# Swapping side chains on a minibinder for phosphopantetheine adenylyltransferase

The binder covers a largely hydrophobic patch of Leptospirillum phosphopantetheine adenylyltransferase, made of an exposed strand, neighbouring helices and a short loop, with charged residues around the rim.

Target sequence: MIRRAVYPGTFDPVTYGHLDMLTRGLSVFDEIIIAVAENLRKSPLFSLEERIKLLQSVVPAPPPVIRVEGFSTMLVDFVRSKDACAILRGVRAVADFDFELRMALVNQTFAKEIETVFLMPSEKYIFITSTMIREVAELGGDLSFFVPPAVEKALFDKFSGENK

Starting binder, 65 residues: MKAERIKLKIKGKTLYKYIIYTDDGGVYSMIILADDDDDSEESPVPVYDPVEGKIKVLLAKRVKQ

Predicted starting complex, target first:
Amino acid sequence: MIRRAVYPGTFDPVTYGHLDMLTRGLSVFDEIIIAVAENLRKSPLFSLEERIKLLQSVVPAPPPVIRVEGFSTMLVDFVRSKDACAILRGVRAVADFDFELRMALVNQTFAKEIETVFLMPSEKYIFITSTMIREVAELGGDLSFFVPPAVEKALFDKFSGENK
Amino acid sequence: MKAERIKLKIKGKTLYKYIIYTDDGGVYSMIILADDDDDSEESPVPVYDPVEGKIKVLLAKRVKQ
């Protein structure tokens, strides 16, 4: 029996915090599908296609162990469509708990068989968010501790026009 | 509200499944991957209370297996 989980998020962009979650997730699950949200309330820095390609270039394992797909449906419908048994989420701080715990209840209301599995990030990565990464990149800061080289280059390319 | 805790072992890793019983008669669950084994009879767990619309901390009682 293959244990398959879905790891949802915006990944705008992917960070070492996300990659840590994937590595820790593979210690429990056989396969992880990274589900990249298509319908965002805010305009992302990277397009859906860019986010998927960046992820594919840096994930620690190839398909079918780690797959990257966009989704625009309800999360539980996507999870069911992949025959996955779990939603993988990281919990970094108390401020994140309200939303994450509420969503775990809501998702299980719609799909009793789908449970949320929470991982605590490694201490090294607990403070990394895509929002912080975008802010540091905009200010021209060093990103090498936060994102893989390919992602750092992509961020640099996105903000080089703003420095003119 | 009440909470129970069940220890699971998957691929040599310890996970804790929490079963939460809400005051409106509902039941939901969530799973946490643990760094270490914890054999405590009770453990604190933050949960969402849908009746009051807020986070609470419960003492989850260990379920004997």

All structures and binding outcomes here are computed, not measured. Each candidate is compared with the parent sequence, the best design up to that point. Residues belong to the binder unless marked as the target's.

## Tyr48Phe

Problem: Should Tyr48Phe be avoided?

Solution: Not necessarily; it is predicted to be neutral, and the parent stays. On strand 4, either ring packs against the target's helical Leu101, Arg102 and Leu105, so the hydroxyl seems dispensable.

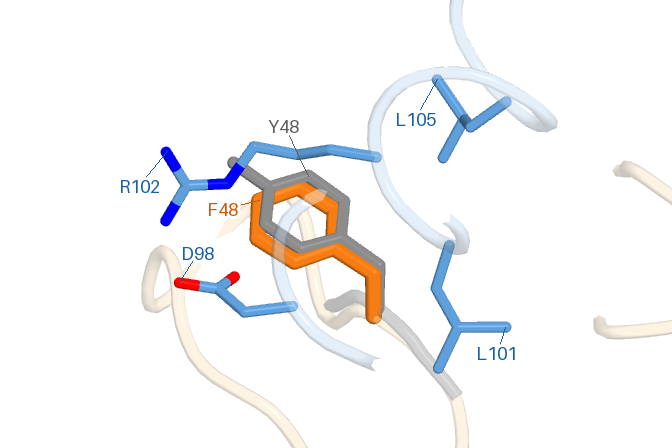
Tyr48Phe beside target Leu101, Arg102 and Leu105, with the old side chain gray, the new orange and target residues blue. Dashes in these pictures mark polar contacts in a single prediction; the discussion ignores those that don't recur across predictions.

## Tyr48Glu

Problem: Compared with the parent sequence, does Tyr48Glu improve binding?

Solution: No, predicted binding declines, and the swap is dropped. The candidate has no reliable pose. A charged carboxylate is probably a poor substitute for a ring against the target's leucines.

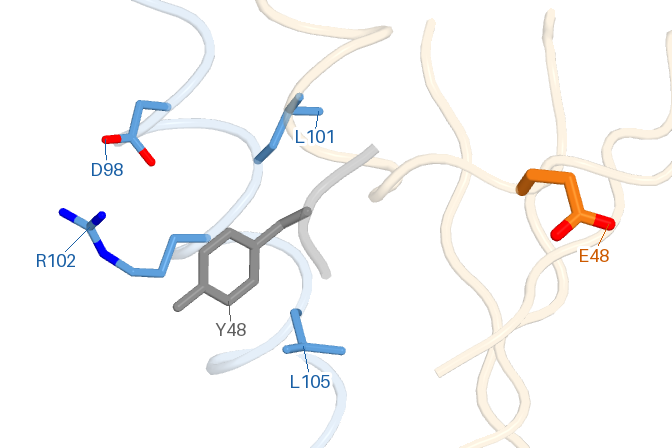
Tyr48Glu overlaid on the parent's pose, near target Leu101, Arg102 and Leu105.

## Ile32Met + Ile55Val

Problem: Briefly, what does Ile32Met + Ile55Val do to binding?

Solution: It improves predicted binding and becomes the parent. On strand 3, Ile32 only grazes target Phe118, whereas the longer, flexible methionine packs against both Phe97 and Phe118. On strand 5, valine keeps isoleucine's contacts with target Asp98 and Leu101. Methionine's reach may explain the gain, but neither swap is tested alone.

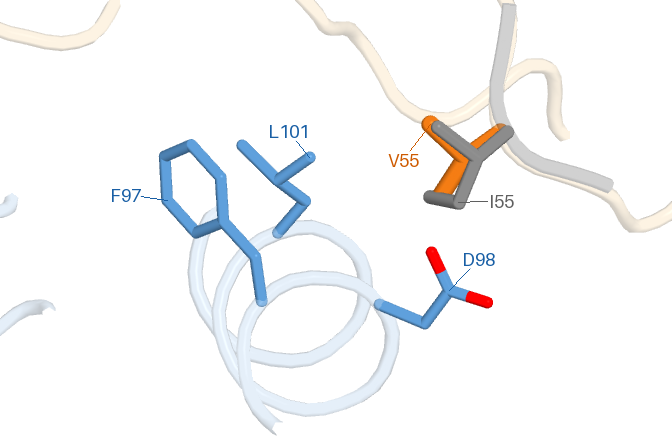
Ile55Val beside target Phe97, Asp98 and Leu101.

## Met30Tyr

Problem: Should Met30Tyr be avoided?

Solution: No, it boosts predicted binding and is carried forward. Both side chains on strand 3 touch target Leu101 and Phe118, while Pro46 loses its contact with that leucine. The broad ring may fill this hydrophobic space better.

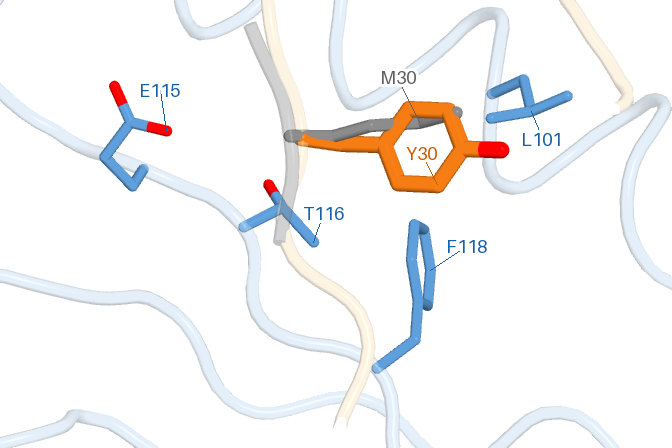
Met30Tyr beside target Leu101 and Phe118.

## Lys11Phe + Leu15Tyr + Tyr28Val

Problem: Does Lys11Phe + Leu15Tyr + Tyr28Val improve on the parent?

Solution: No, predicted binding declines sharply, with no dependable pose, so the parent stays. In the parent, the loop residue Lys11 hydrogen-bonds to the target backbone at Leu26 and Phe29 and forms a salt bridge with Asp30. Phenylalanine's side chain can do neither. Leu15 and Tyr28 also pack against target Val28 and Leu105 respectively, so any of the swaps could contribute.

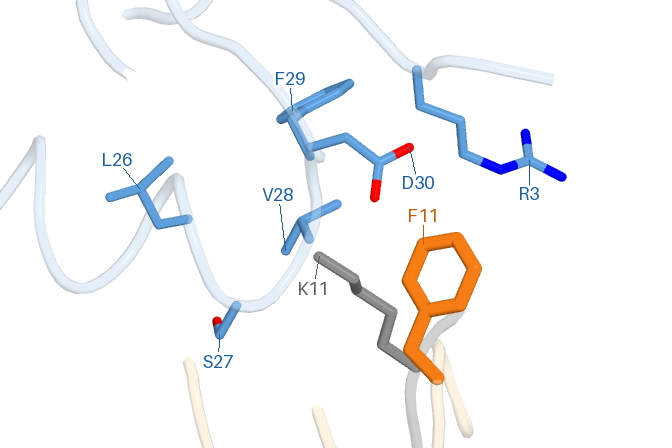
Lys11Phe near target Leu26, Phe29 and Asp30.

## Ile10Ala + Lys13Glu + Tyr28Ile

Problem: In short, how does Ile10Ala + Lys13Glu + Tyr28Ile affect binding?

Solution: It greatly impairs predicted binding and is discarded. Ile10 on strand 1 packs against target Arg3 and Val28, which alanine hardly reaches. Glu13 keeps its contacts with target Ser27 and Val28 but reverses the charge, and Ile28 meets target Leu105 without a ring. Thinner packing is a plausible cause, though the effects cannot be separated.

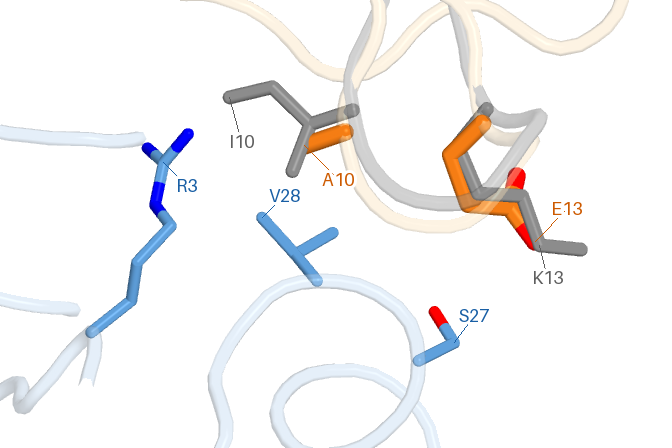
Lys13Glu and Ile10Ala beside target Arg3, Ser27 and Val28.

## Met32Phe + Tyr48His

Problem: Should Met32Phe + Tyr48His be avoided?

Solution: Yes, predicted binding drops, and the parent stays. Both positions keep their partners, while contact with target Leu101 shifts from Val55 to Pro46. Rigid phenylalanine may fit less well than methionine, or polar histidine may suit the target's leucine poorly.

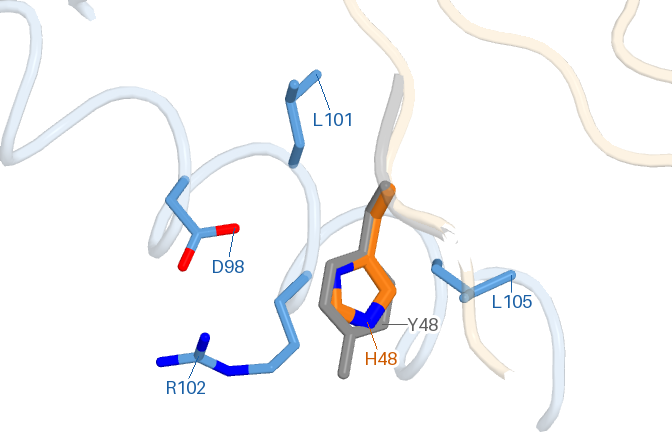
Tyr48His beside target Leu101, Arg102 and Leu105.

## Val47Ala + Leu58Val

Problem: Is Val47Ala + Leu58Val an improvement on the parent?

Solution: Yes, predicted binding improves, and both swaps are kept. Position 47 on strand 4 only brushes target Leu101 before and after, and position 58 on strand 5 has no steady contact. Pro46 regains target Leu101, but it also does so in weaker candidates, so the contacts leave the gain unexplained.

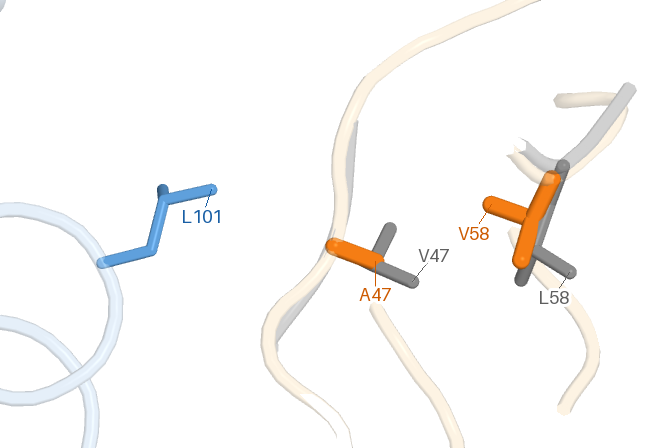
Val47Ala and Leu58Val, with target Leu101.

## Leu15Asp + Ile31Arg

Problem: Briefly, what does Leu15Asp + Ile31Arg do to binding?

Solution: It severely impairs predicted binding, leaving no credible pose, and is dropped. Leu15 on strand 2 normally covers target Val28. Ile31 packs against target Glu115 and Val117 while its backbone pairs with Thr116 and Phe118, joining the two proteins' strands. Burying charge at either site is probably costly.

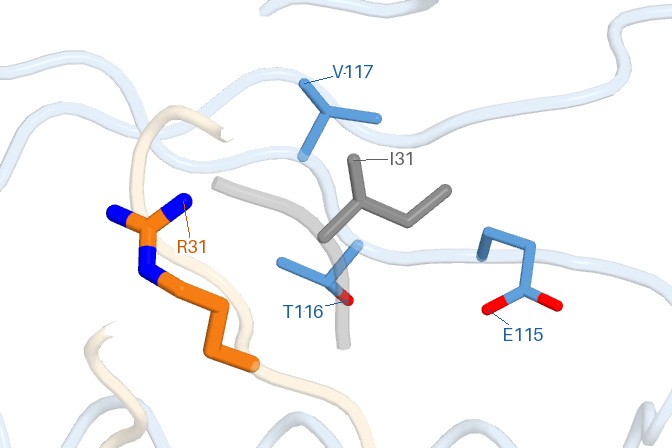
Ile31Arg overlaid on the parent's pose, near target Glu115, Thr116 and Val117.

## Lys13Arg + Val27Thr

Problem: Should Lys13Arg + Val27Thr be avoided?

Solution: Not necessarily; the prediction is neutral, and the parent stays. On strand 2, arginine keeps lysine's packing against target Ser27 and adds a hydrogen bond to it, without evident benefit. Position 27 on strand 3 makes no steady contact either way.

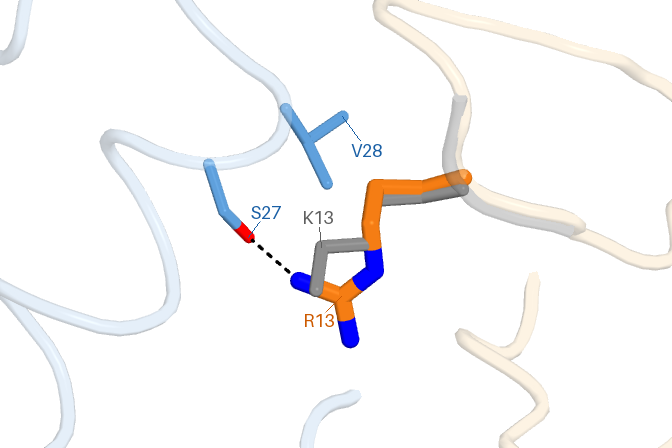
Lys13Arg beside target Ser27 and Val28.

## Tyr21His + Val27Thr

Problem: Does Tyr21His + Val27Thr bind better than the parent?

Solution: No, predicted binding is on a par, so neither swap is adopted. These strand positions have no lasting target contact before or after, which may explain their tolerance.

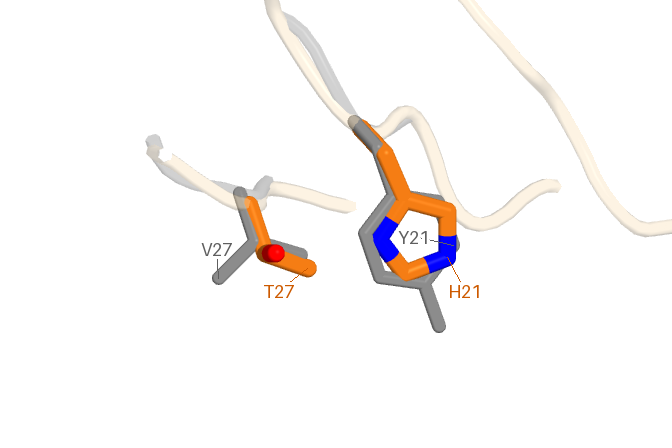
Tyr21His and Val27Thr, with no target residue close enough to draw.

## Lys13Arg + Val51Ile

Problem: In short, how does Lys13Arg + Val51Ile affect binding?

Solution: It has no clear predicted effect, and the parent stays. Arg13 again hydrogen-bonds to target Ser27, here also approaching the like charge of target Arg24. Loop position 51 has no steady contact with either side chain.

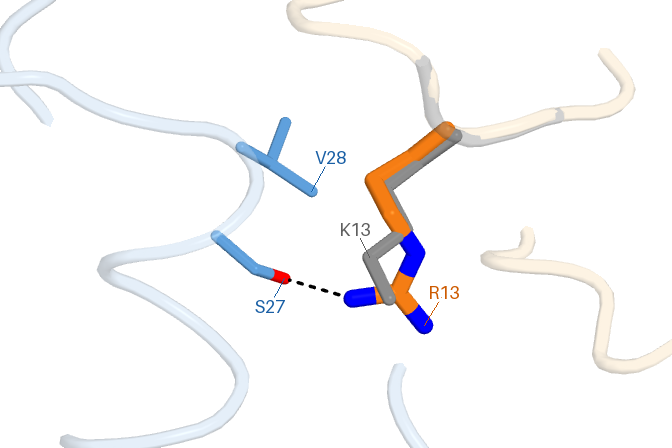
Lys13Arg near target Ser27 and Val28.

## Lys13Arg + Tyr21His + Val27Thr

Problem: Should Lys13Arg + Tyr21His + Val27Thr be avoided?

Solution: Not necessarily; it is predicted to be neutral, and the parent is retained. The hydrogen bond from Arg13 to target Ser27 returns, while the other positions remain outside the interface.

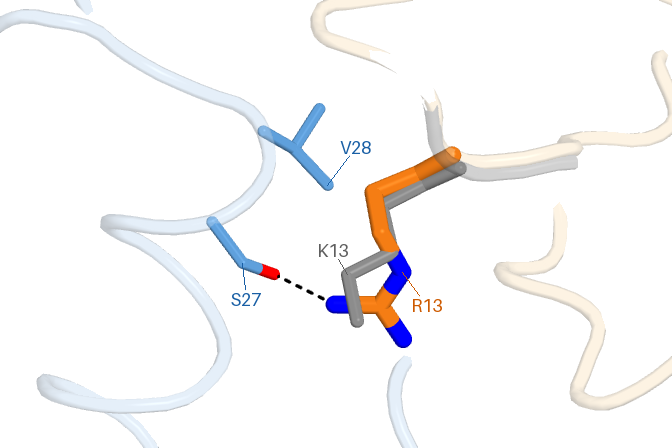
Lys13Arg with target Ser27 and Val28.

## Val27Thr + Val51Ile

Problem: Does Val27Thr + Val51Ile improve on the parent?

Solution: No, predicted binding is comparable, and the parent stays. Both swaps are modest in size, and neither position engages the target consistently.

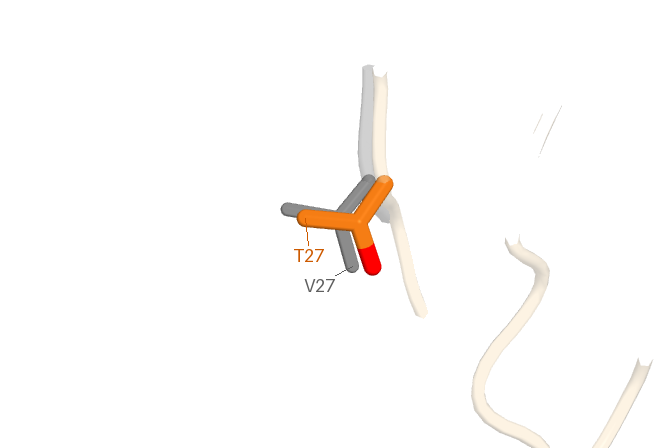
Val27Thr, with no target residue near enough to show.

## Met32Thr + Leu33Phe

Problem: Briefly, what does Met32Thr + Leu33Phe do to binding?

Solution: It impairs predicted binding and is set aside. Short, polar threonine loses target Phe97 and only skims Phe118. Phe33 keeps leucine's backbone pairing with target Phe118 and its packing against Val28 and Leu119, and adds Val117. The lost packing at 32 may outweigh that addition, or the larger ring may fit poorly.

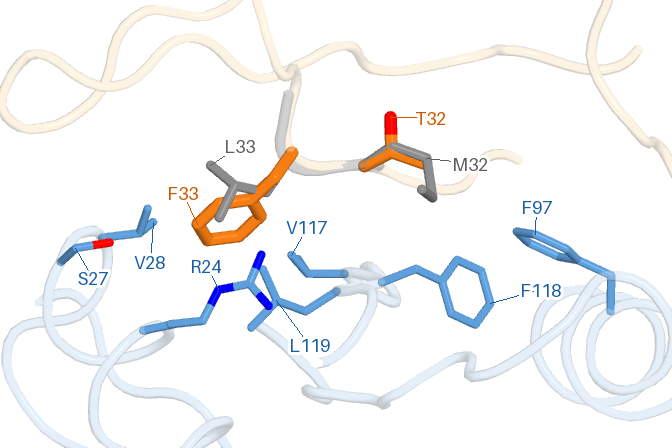
Leu33Phe and Met32Thr among target Val28, Phe97, Val117, Phe118 and Leu119.

## Val27Thr + Asp36Lys + Pro46Lys

Problem: Should Val27Thr + Asp36Lys + Pro46Lys be avoided?

Solution: No, it boosts predicted binding and becomes the parent. On strand 4, Pro46 packs against target Phe97 and Leu101; lysine keeps Phe97, gives up Leu101 and forms a salt bridge with Asp98. Tyr30 now reaches target Phe97 too. Positions 27 and 36 make no steady contact. The salt bridge is a plausible contributor, but no candidate isolates it.

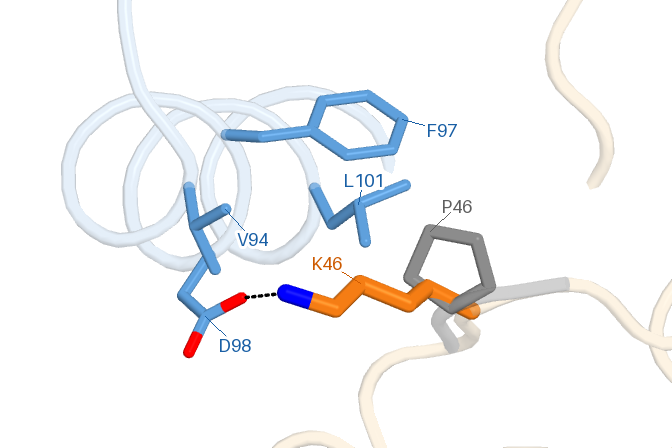
Pro46Lys beside target Phe97, Asp98 and Leu101.

## Tyr28Leu + Tyr48His

Problem: Does Tyr28Leu + Tyr48His bind better than the parent?

Solution: No, predicted binding falls steeply, and the parent stays. Leu28 still touches target Leu105, but His48 loses target Leu101, and Pro50 loses Leu105. Replacing both tyrosines probably weakens the hydrophobic cover over this helix.

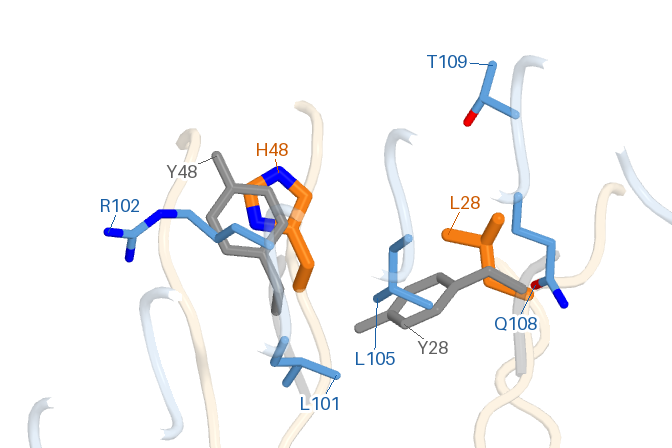
Tyr48His and Tyr28Leu near target Leu101, Arg102 and Leu105.

## The best design

The best design is the candidate made with Val27Thr + Asp36Lys + Pro46Lys, which also inherits Ile32Met + Ile55Val, Met30Tyr and Val47Ala + Leu58Val. Its predicted binding is far better than the starting binder's, and its interface is confidently modelled.

Final sequence: MKAERIKLKIKGKTLYKYIIYTDDGGTYSYIMLADKDDDSEESPVKAYDPVEGKVKVVLAKRVKQ

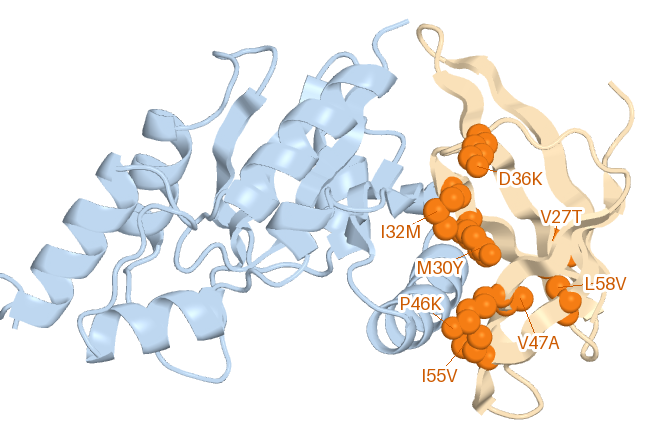
The final complex, with the target pale blue, the binder pale orange and changed side chains as orange spheres.

## What this target wants

The predictions favor a central strand whose Ile31 and Leu33 pair with the target backbone at Thr116 and Phe118, flanked by hydrophobic side chains. Tyr30 and flexible Met32 cover target Phe97 and Phe118, while Ile10 and Leu15 cover target Val28. The target's Leu101 and Leu105 appear to suit tyrosine or phenylalanine at 48, supported by Tyr28, Pro50 and Val55.

At the rim, the favored design pairs Lys11, Lys17 and Lys46 with target Asp30, Glu115 and Asp98 respectively, and Ser29 hydrogen-bonds to target Gln108 and Glu115. Positions 21, 27 and 51 tolerate the swaps tried, as does position 13 with arginine.

The predictions argue against glutamate at 48. With less certainty, because the swaps come in groups, they also disfavor histidine at 48, charge at 15 or 31, smaller side chains at 10 or 28, threonine or phenylalanine at 32, and the loss of Lys11.